Client: The target is large ribosomal subunit protein bL21, from an unclassified Candidatus Omnitrophota bacterium. The site lies mostly on its strands, and the binder is a 119-residue nanobody.

Target: MFAIIQTGGKQYKVKPGDELQIERISHGKSKSLKLDRVLLYSKDGEFQTGSPFLKGAYCEAEVLSQVQGPKVISFKYIRRKKSATKIGHRQKYLKVKIKTIHTS

Starting binder: EVQLLESGGGEVQPGGSLRLSCAASGFTDYESIDSWYRQAPGKQREWVSVIDSGGNTGYAESVKGRFTISRDNAKNTLYLQMSSLRAEDTAVYYCAKWVFRGPPADMYWGQGTLVTVKP

The predicted pose of the binder on its target:
């Protein structure tokens, strides 16, 4: 039994018990996260697919921690002043554990 | 690096048959899930069929009993046997592959092959 979910523009094959790192999304004060963009669900050799997302399906996950990615440096050029501004950035991620996969 | 190349499209009369092929190159021993999609003019791309690494298959309701997905792992080639074709099956057909090297999955698309069922 597994699902393919989409979050942060990326796709993940998941099953209960899996740990994965996803791009940060809002979860309020709850340690529980609902991932409702399910592209495909498979159980006992049977498939359900969405157009594009399977209605009523979601993956329940536990937020374990927030993690930062590597620092990315970019330059902002201001034409009128003929100057460049160096901007550092770190993409934020959530480490999550997949708990259950629900289908309607 | 990974390339998918569809072939086998063409014109056919209603009730006719076609076999589409999707040759994959640049792959290694990673698990994958292979699928066919189609897009009719002016419509959204829709899923047609899927086959997983264990050989389990799935079909959209509109094609069940008429289309058969299969795969030849020795040739690294995905097939779609289409029979009892209807005008509504006219579309560009795409193969797609999810490759599971690690999270996230890598998804690849072919260029598409046109199937036209003439009334």
């Amino acid at each position: 039994m597994f699902a393919i979910i989409q979050t942060g523009g990326k796709q993940y094959k998941v099953k209960p018990g899996d740990e994965l790192q996803i791009e940060r999304i809002s979860h309020g004060k709850s340690k529980s996260l609902k991932l409702d963009r399910v592209l495909l669900y498979s159980k006992d050799g049977e498939f359900q697919t969405g157009s594009p997302f399977l209605k009523g399906a979601y993956c329940e996950a536990e937020v374990l921690s927030q993690v930062q990615g590597p620092k990315v440096i970019s330059f902002k050029y201001i034409r009128r002043k003929k100057s460049a501004t160096k901007i550092g950035h770190r993409q934020k991620y959530l480490k999550v554990k997949i708990k259950t996969i629900h289908t309607s | 690096e990974v390339q998918l190349l569809e072939s086998g499209g063409g014109e056919v009369q209603p009730g006719g048959s076609l076999r589409l092929s999707c040759a994959a190159s640049g792959f290694t021993d990673y698990e994958s899930i292979d699928s066919w999609y189609r897009q009719a003019p002016g419509k959204q791309r829709e899923w047609v069929s899927v086959i997983d690494s264990g050989g389990n298959t799935g079909y959209a309701e509109s094609v069940k009993g008429r289309f058969t997905i299969s795969r030849d792992n020795a040739k690294n080639t995905l097939y779609l046997q289409m029979s009892s074709l209807r005008a509504e099956d006219t579309a560009v057909y795409y193969c797609a592959k999810w490759v599971f090297r690690g999270p996230p999955a890598d998804m690849y698309w072919g260029q598409g092959t046109l199937v036209t069922v003439k009334p």

Consultant: The structures and outcomes here all come from computation, without experimental testing. Numbering runs sequentially along each chain and follows no antibody scheme.

At the start, the binder's CDR1 places Glu31 in a salt bridge with target Lys13, and CDR2 gathers around target Phe47. Framework Trp47 rests on target Thr49, while CDR3 runs along the target strand from Lys10 to Lys13.

Client: In CDR3, Met107 touches target Gln11. Is the M107L design predicted to bind more tightly than the start?

Consultant: No, predicted binding is essentially unchanged. Leucine also meets Gln11, so either nonpolar side chain seems to serve. Met107 stays.

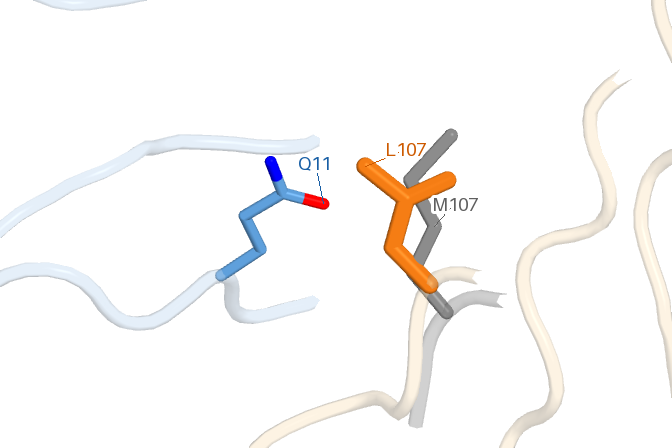
M107L beside target Gln11, with the old side chain gray, the new one orange and target residues blue. Dashes in these pictures mark polar contacts in a single prediction; a bond that most other predictions lack is treated as absent in the text.

Client: Pro104 in CDR3 lies against target Lys10 and Tyr12. Is P104E an improvement or a regression?

Consultant: A predicted improvement, and it becomes the running best. Glu104 keeps Tyr12 and forms a salt bridge with Lys10. Binder Pro103 trades its Tyr12 contact for a backbone hydrogen bond with target Lys13, and packing on target Gln11 passes from binder Trp98 to Ala105. Removing proline may help the loop pair with the strand, so the gain need not come from charge.

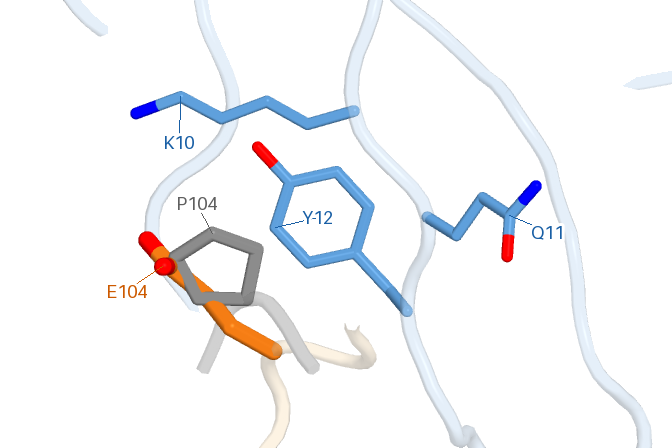
P104E with target Lys10, Gln11 and Tyr12.

Client: Also in CDR3, Trp98 now contacts target Ile4, Leu39 and Leu40 and hydrogen-bonds to Gln11, while Phe100 meets target Ile4 and Lys13. Does W98I/F100V leave affinity intact?

Consultant: No, predicted affinity drops. Ile98 retains only Ile4, and Val100 only Lys13. The smaller side chains probably cover the nonpolar patch less well, though I cannot divide the loss between them.

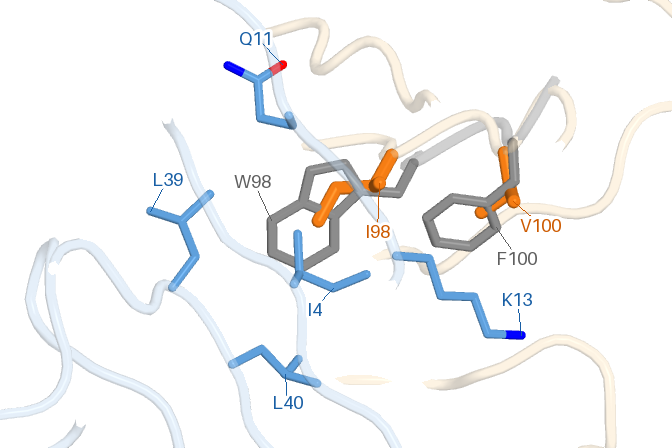
W98I/F100V with target Ile4, Gln11, Lys13, Leu39 and Leu40.

Client: Thr57 in CDR2 just grazes target Gly45 and Phe47, and Trp98 covers that patch. How does T57A/W98N affect recognition?

Consultant: Modelled recognition suffers greatly. Ala57 only brushes Phe47, and Asn98 scarcely reaches target Gln11. A small polar residue seems a poor substitute for the broad ring, but this design alone cannot separate the changes.

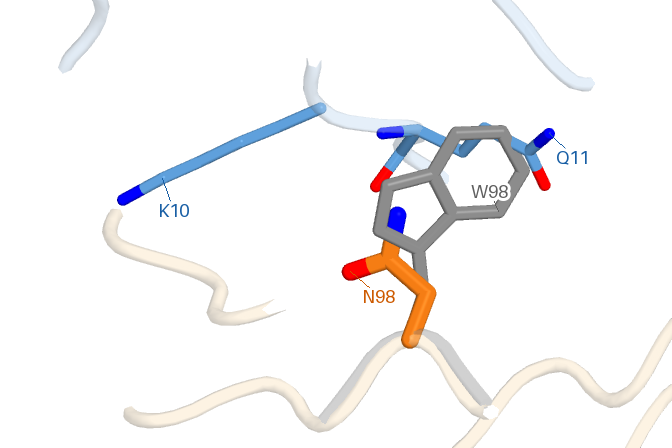
W98N near target Lys10 and Gln11, with the old binder laid onto the new pose.

Client: With T57A alone, at that same light contact, does the binder hold on as well as before?

Consultant: Yes, just as well in the predictions. Ala57 still skims target Gly45 and Phe47, which points to W98N as the source of the preceding loss. The running best keeps Thr57.

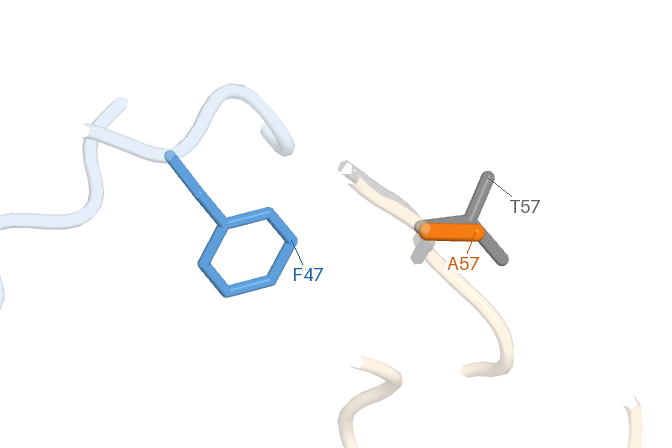
T57A beside target Phe47.

Client: Binder Phe100 touches target Ile4 and Lys13, and Ala105 sits against target Gln11, their backbones hydrogen-bonded. Does F100D/A105H bind more tightly than the running best?

Consultant: No, computed binding is far weaker. No reliable placement emerges, so contacts cannot explain it. A charge beside Ile4 or extra bulk at the paired backbones could each be responsible.

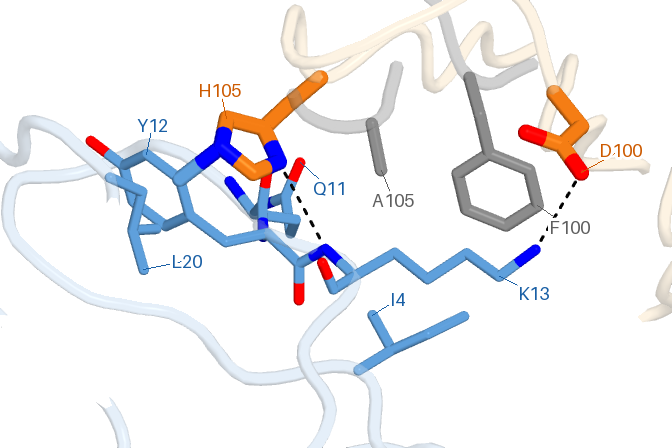
F100D/A105H with target Ile4, Gln11, Tyr12, Lys13 and Leu20.

Client: Asp52 in CDR2 leans on target Phe47. Is D52K a step forward or back?

Consultant: A predicted step back. Lys52 still touches Phe47, so the contacts leave unexplained why this longer, oppositely charged residue does worse.

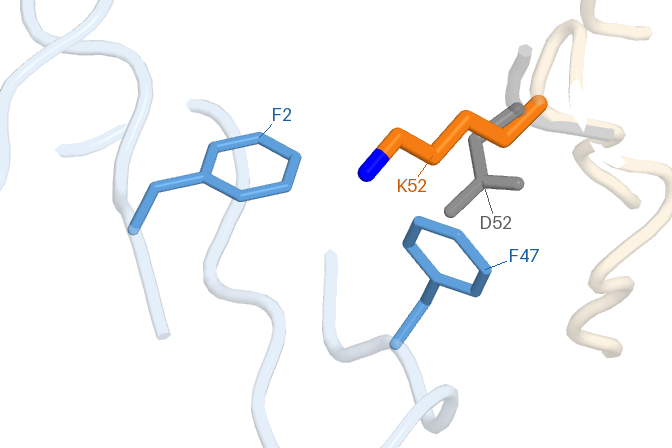
D52K with target Phe2 and Phe47.

Client: Does A105Y, at the binder's backbone pairing with target Gln11, preserve affinity?

Consultant: No, expected affinity falls sharply, and the binder's position becomes uncertain. Paired backbones sit close together, perhaps leaving too little room for a ring.

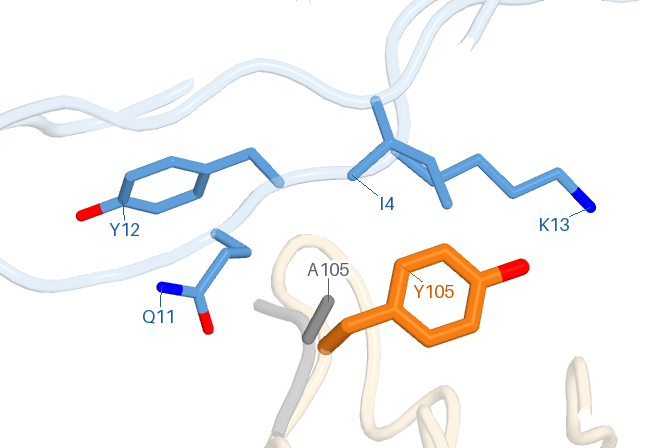
A105Y with target Ile4, Gln11, Tyr12 and Lys13.

Client: What does A105W, replacing that same alanine against target Gln11, do to recognition?

Consultant: Predicted recognition suffers badly, again without a trustworthy arrangement of the complex. Together with tyrosine, this suggests that the position needs a small side chain.

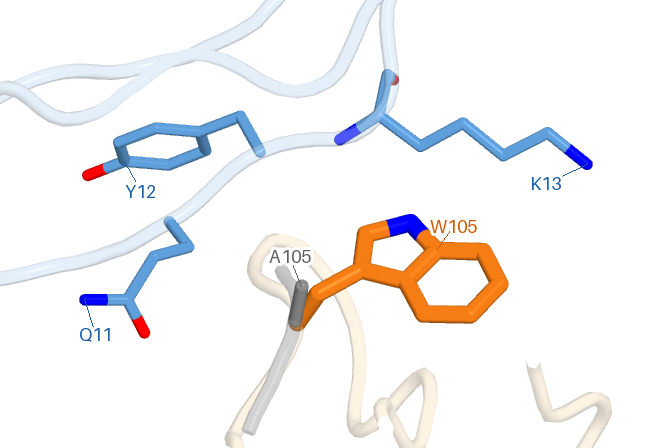
A105W with target Gln11, Tyr12 and Lys13.

Client: Binder Thr57 skims target Gly45 and Phe47, while Trp98 spans target Ile4, Leu39 and Leu40 and bonds to Gln11. Does T57Y/W98L hold on as well as the running best?

Consultant: No, it is predicted to hold on far less well. Tyr57 remains marginal. Leu98 touches Ile4 and Gln11 but loses both target leucines and the hydrogen bond. That is the likelier cause, although T57Y is not isolated.

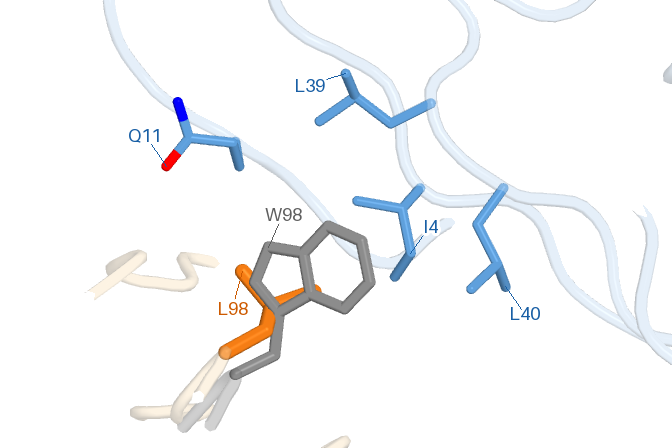
W98L with target Ile4, Gln11, Leu39 and Leu40.

Client: Pro103 in CDR3 touches target Leu20 and shares a backbone hydrogen bond with Lys13. Does P103Y tighten binding?

Consultant: Yes, modelled binding is tighter, and P103Y joins P104E in the running best. Tyr103 keeps both contacts, extends to target Asp18 and Glu19, and hydrogen-bonds to the Glu19 backbone. A ring with a polar tip plausibly suits this mixed surface. Elsewhere, binder Ala105 gains target Tyr12, while Trp98 loses target Leu40 and exchanges its Gln11 hydrogen bond for packing.

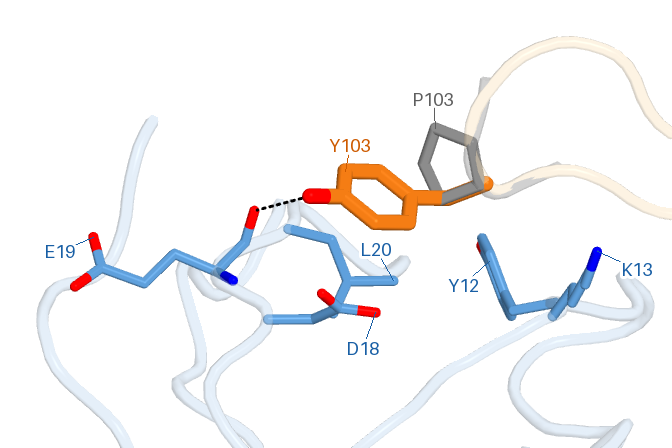
P103Y with target Tyr12, Lys13, Asp18, Glu19 and Leu20.

Client: Ile33 in CDR1 touches target Phe2, and binder Glu104 has its salt bridge to target Lys10 and its Tyr12 contact. Is I33L/E104R an improvement or a regression?

Consultant: A computed improvement, so both changes enter the running best. Leu33 shifts to target Leu40 and Phe47. Arg104 lies along Lys10 and Tyr12 and hydrogen-bonds to the backbone of target Gln11, despite bringing positive charge close to Lys10. The salt bridge therefore looks dispensable, but either change could supply the gain.

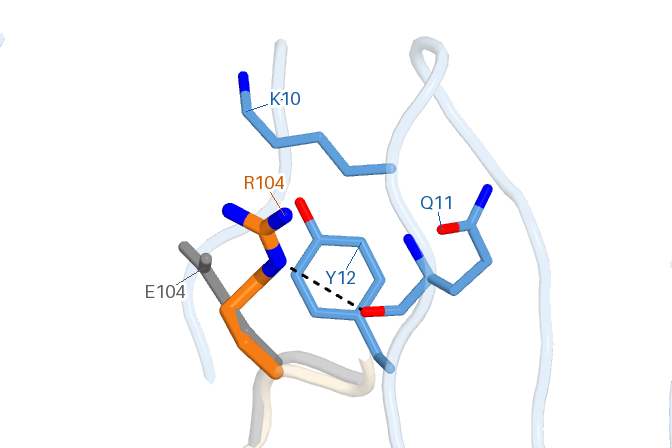
E104R with target Lys10, Gln11 and Tyr12.

Client: Binder Phe100 still rests on target Ile4 and Lys13. Does F100H leave affinity intact?

Consultant: No, predicted affinity drops steeply. His100 keeps Lys13 but loses Ile4, suggesting that a smaller, more polar ring cannot supply the nonpolar contact needed here.

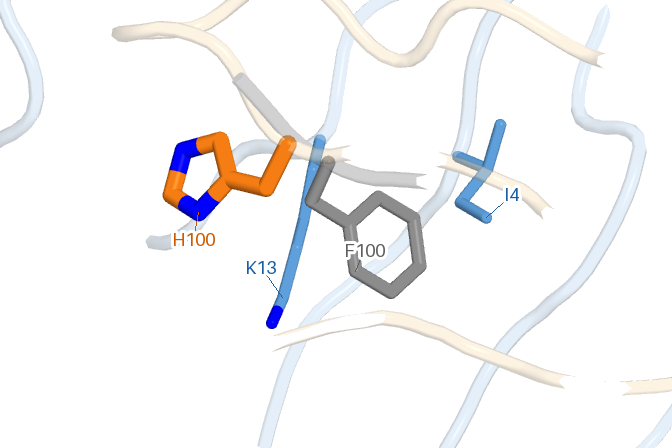
F100H with target Ile4 and Lys13.

Client: Binder Leu33 meets target Leu40 and Phe47, and Trp98 meets target Ile4, Gln11 and Leu39. What is the effect of L33M/W98P on recognition?

Consultant: Recognition suffers greatly in the model. Met33 adds target Phe2 and Ile4, but Pro98 makes no lasting contact. The interface also shifts, with framework Glu46 reaching target Ser51 and binder Asn56 leaving Phe47. Losing the ring and constraining the backbone are likely culprits, though neither change is isolated.

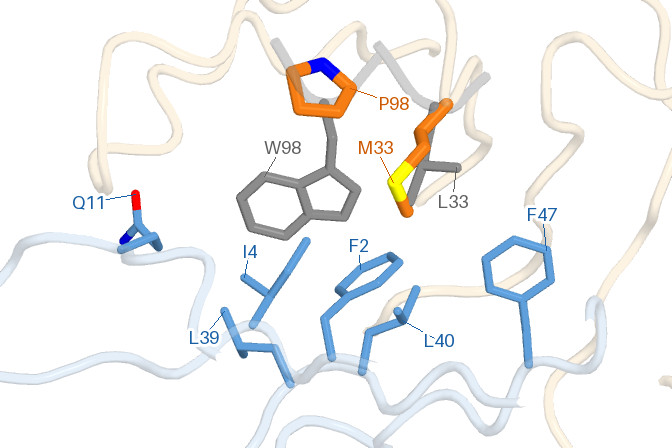
L33M/W98P with target Phe2, Ile4, Gln11, Leu39, Leu40 and Phe47.

Client: With W98M alone, replacing the ring against target Ile4, Gln11 and Leu39, does the binder hold on as well?

Consultant: No, it is expected to hold on less well. Met98 reaches only Ile4, and binder Leu33 loses target Phe47. Being nonpolar is apparently not enough without tryptophan's breadth.

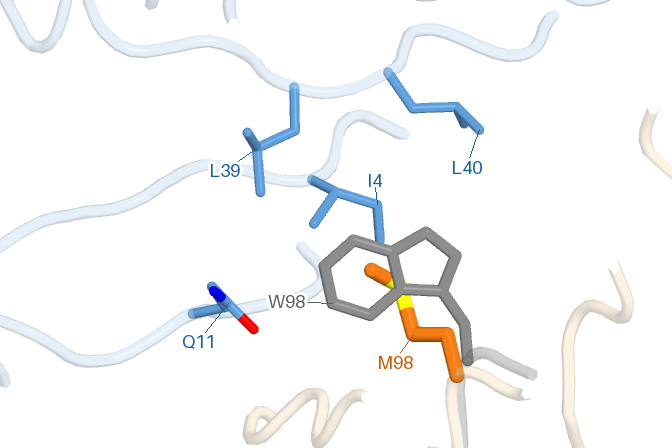
W98M with target Ile4, Gln11, Leu39 and Leu40.

Client: Binder Leu33 sits against target Leu40 and Phe47. Does L33F bind more tightly than the running best?

Consultant: No, predicted binding is weaker. Phe33 keeps both and adds target Phe2, so lost contacts do not explain it. The rigid ring may simply fit less comfortably.

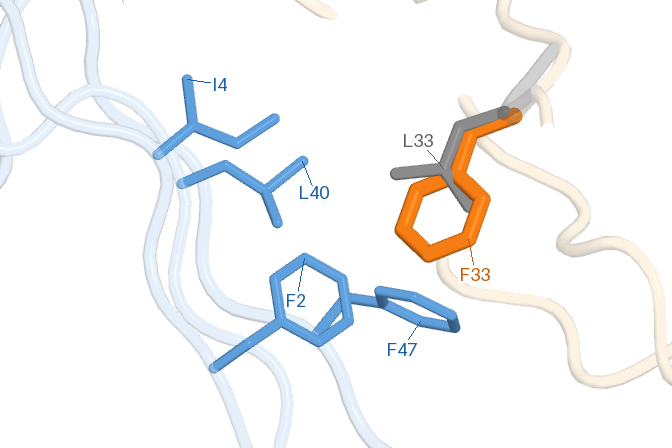
L33F with target Phe2, Ile4, Leu40 and Phe47.

Client: Which design is best overall?

Consultant: The one carrying I33L/P103Y/P104R relative to the start. It is predicted to bind far better than the starting nanobody, with a confidently modelled interface.

Final binder: EVQLLESGGGEVQPGGSLRLSCAASGFTDYESLDSWYRQAPGKQREWVSVIDSGGNTGYAESVKGRFTISRDNAKNTLYLQMSSLRAEDTAVYYCAKWVFRGYRADMYWGQGTLVTVKP

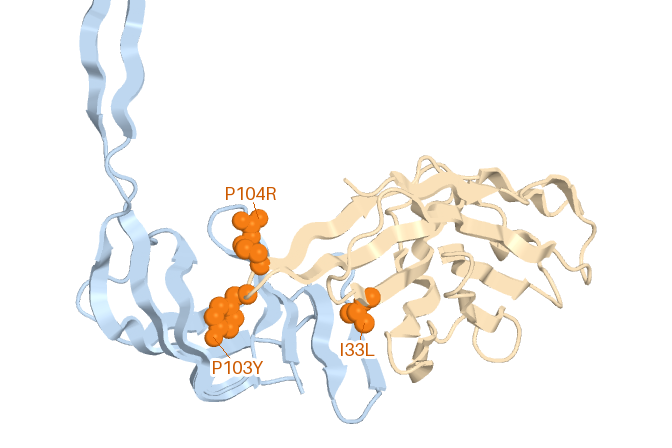
The final complex, with the target pale blue, the binder pale orange and the side chains of I33L/P103Y/P104R as orange spheres.

Client: What does this target want from a binder?

Consultant: The predictions favor a CDR3 that pairs its backbone with target Gln11 and Lys13 and covers the patch around target Ile4 with large aromatic side chains, Trp98 and Phe100. They favor a small Ala105 at the pairing and Tyr103 reaching target Asp18 to Leu20. At binder position 104, long side chains of either charge appear workable. Around target Phe47, they favor keeping binder Asp52 and prefer Leu33 to phenylalanine, although the gain with Leu33 cannot be separated from Arg104.

They argue against shrinking Trp98, making position 100 smaller and more polar, putting a bulky ring at 105 or placing lysine at 52. The mild binder changes M107L and T57A make little predicted difference.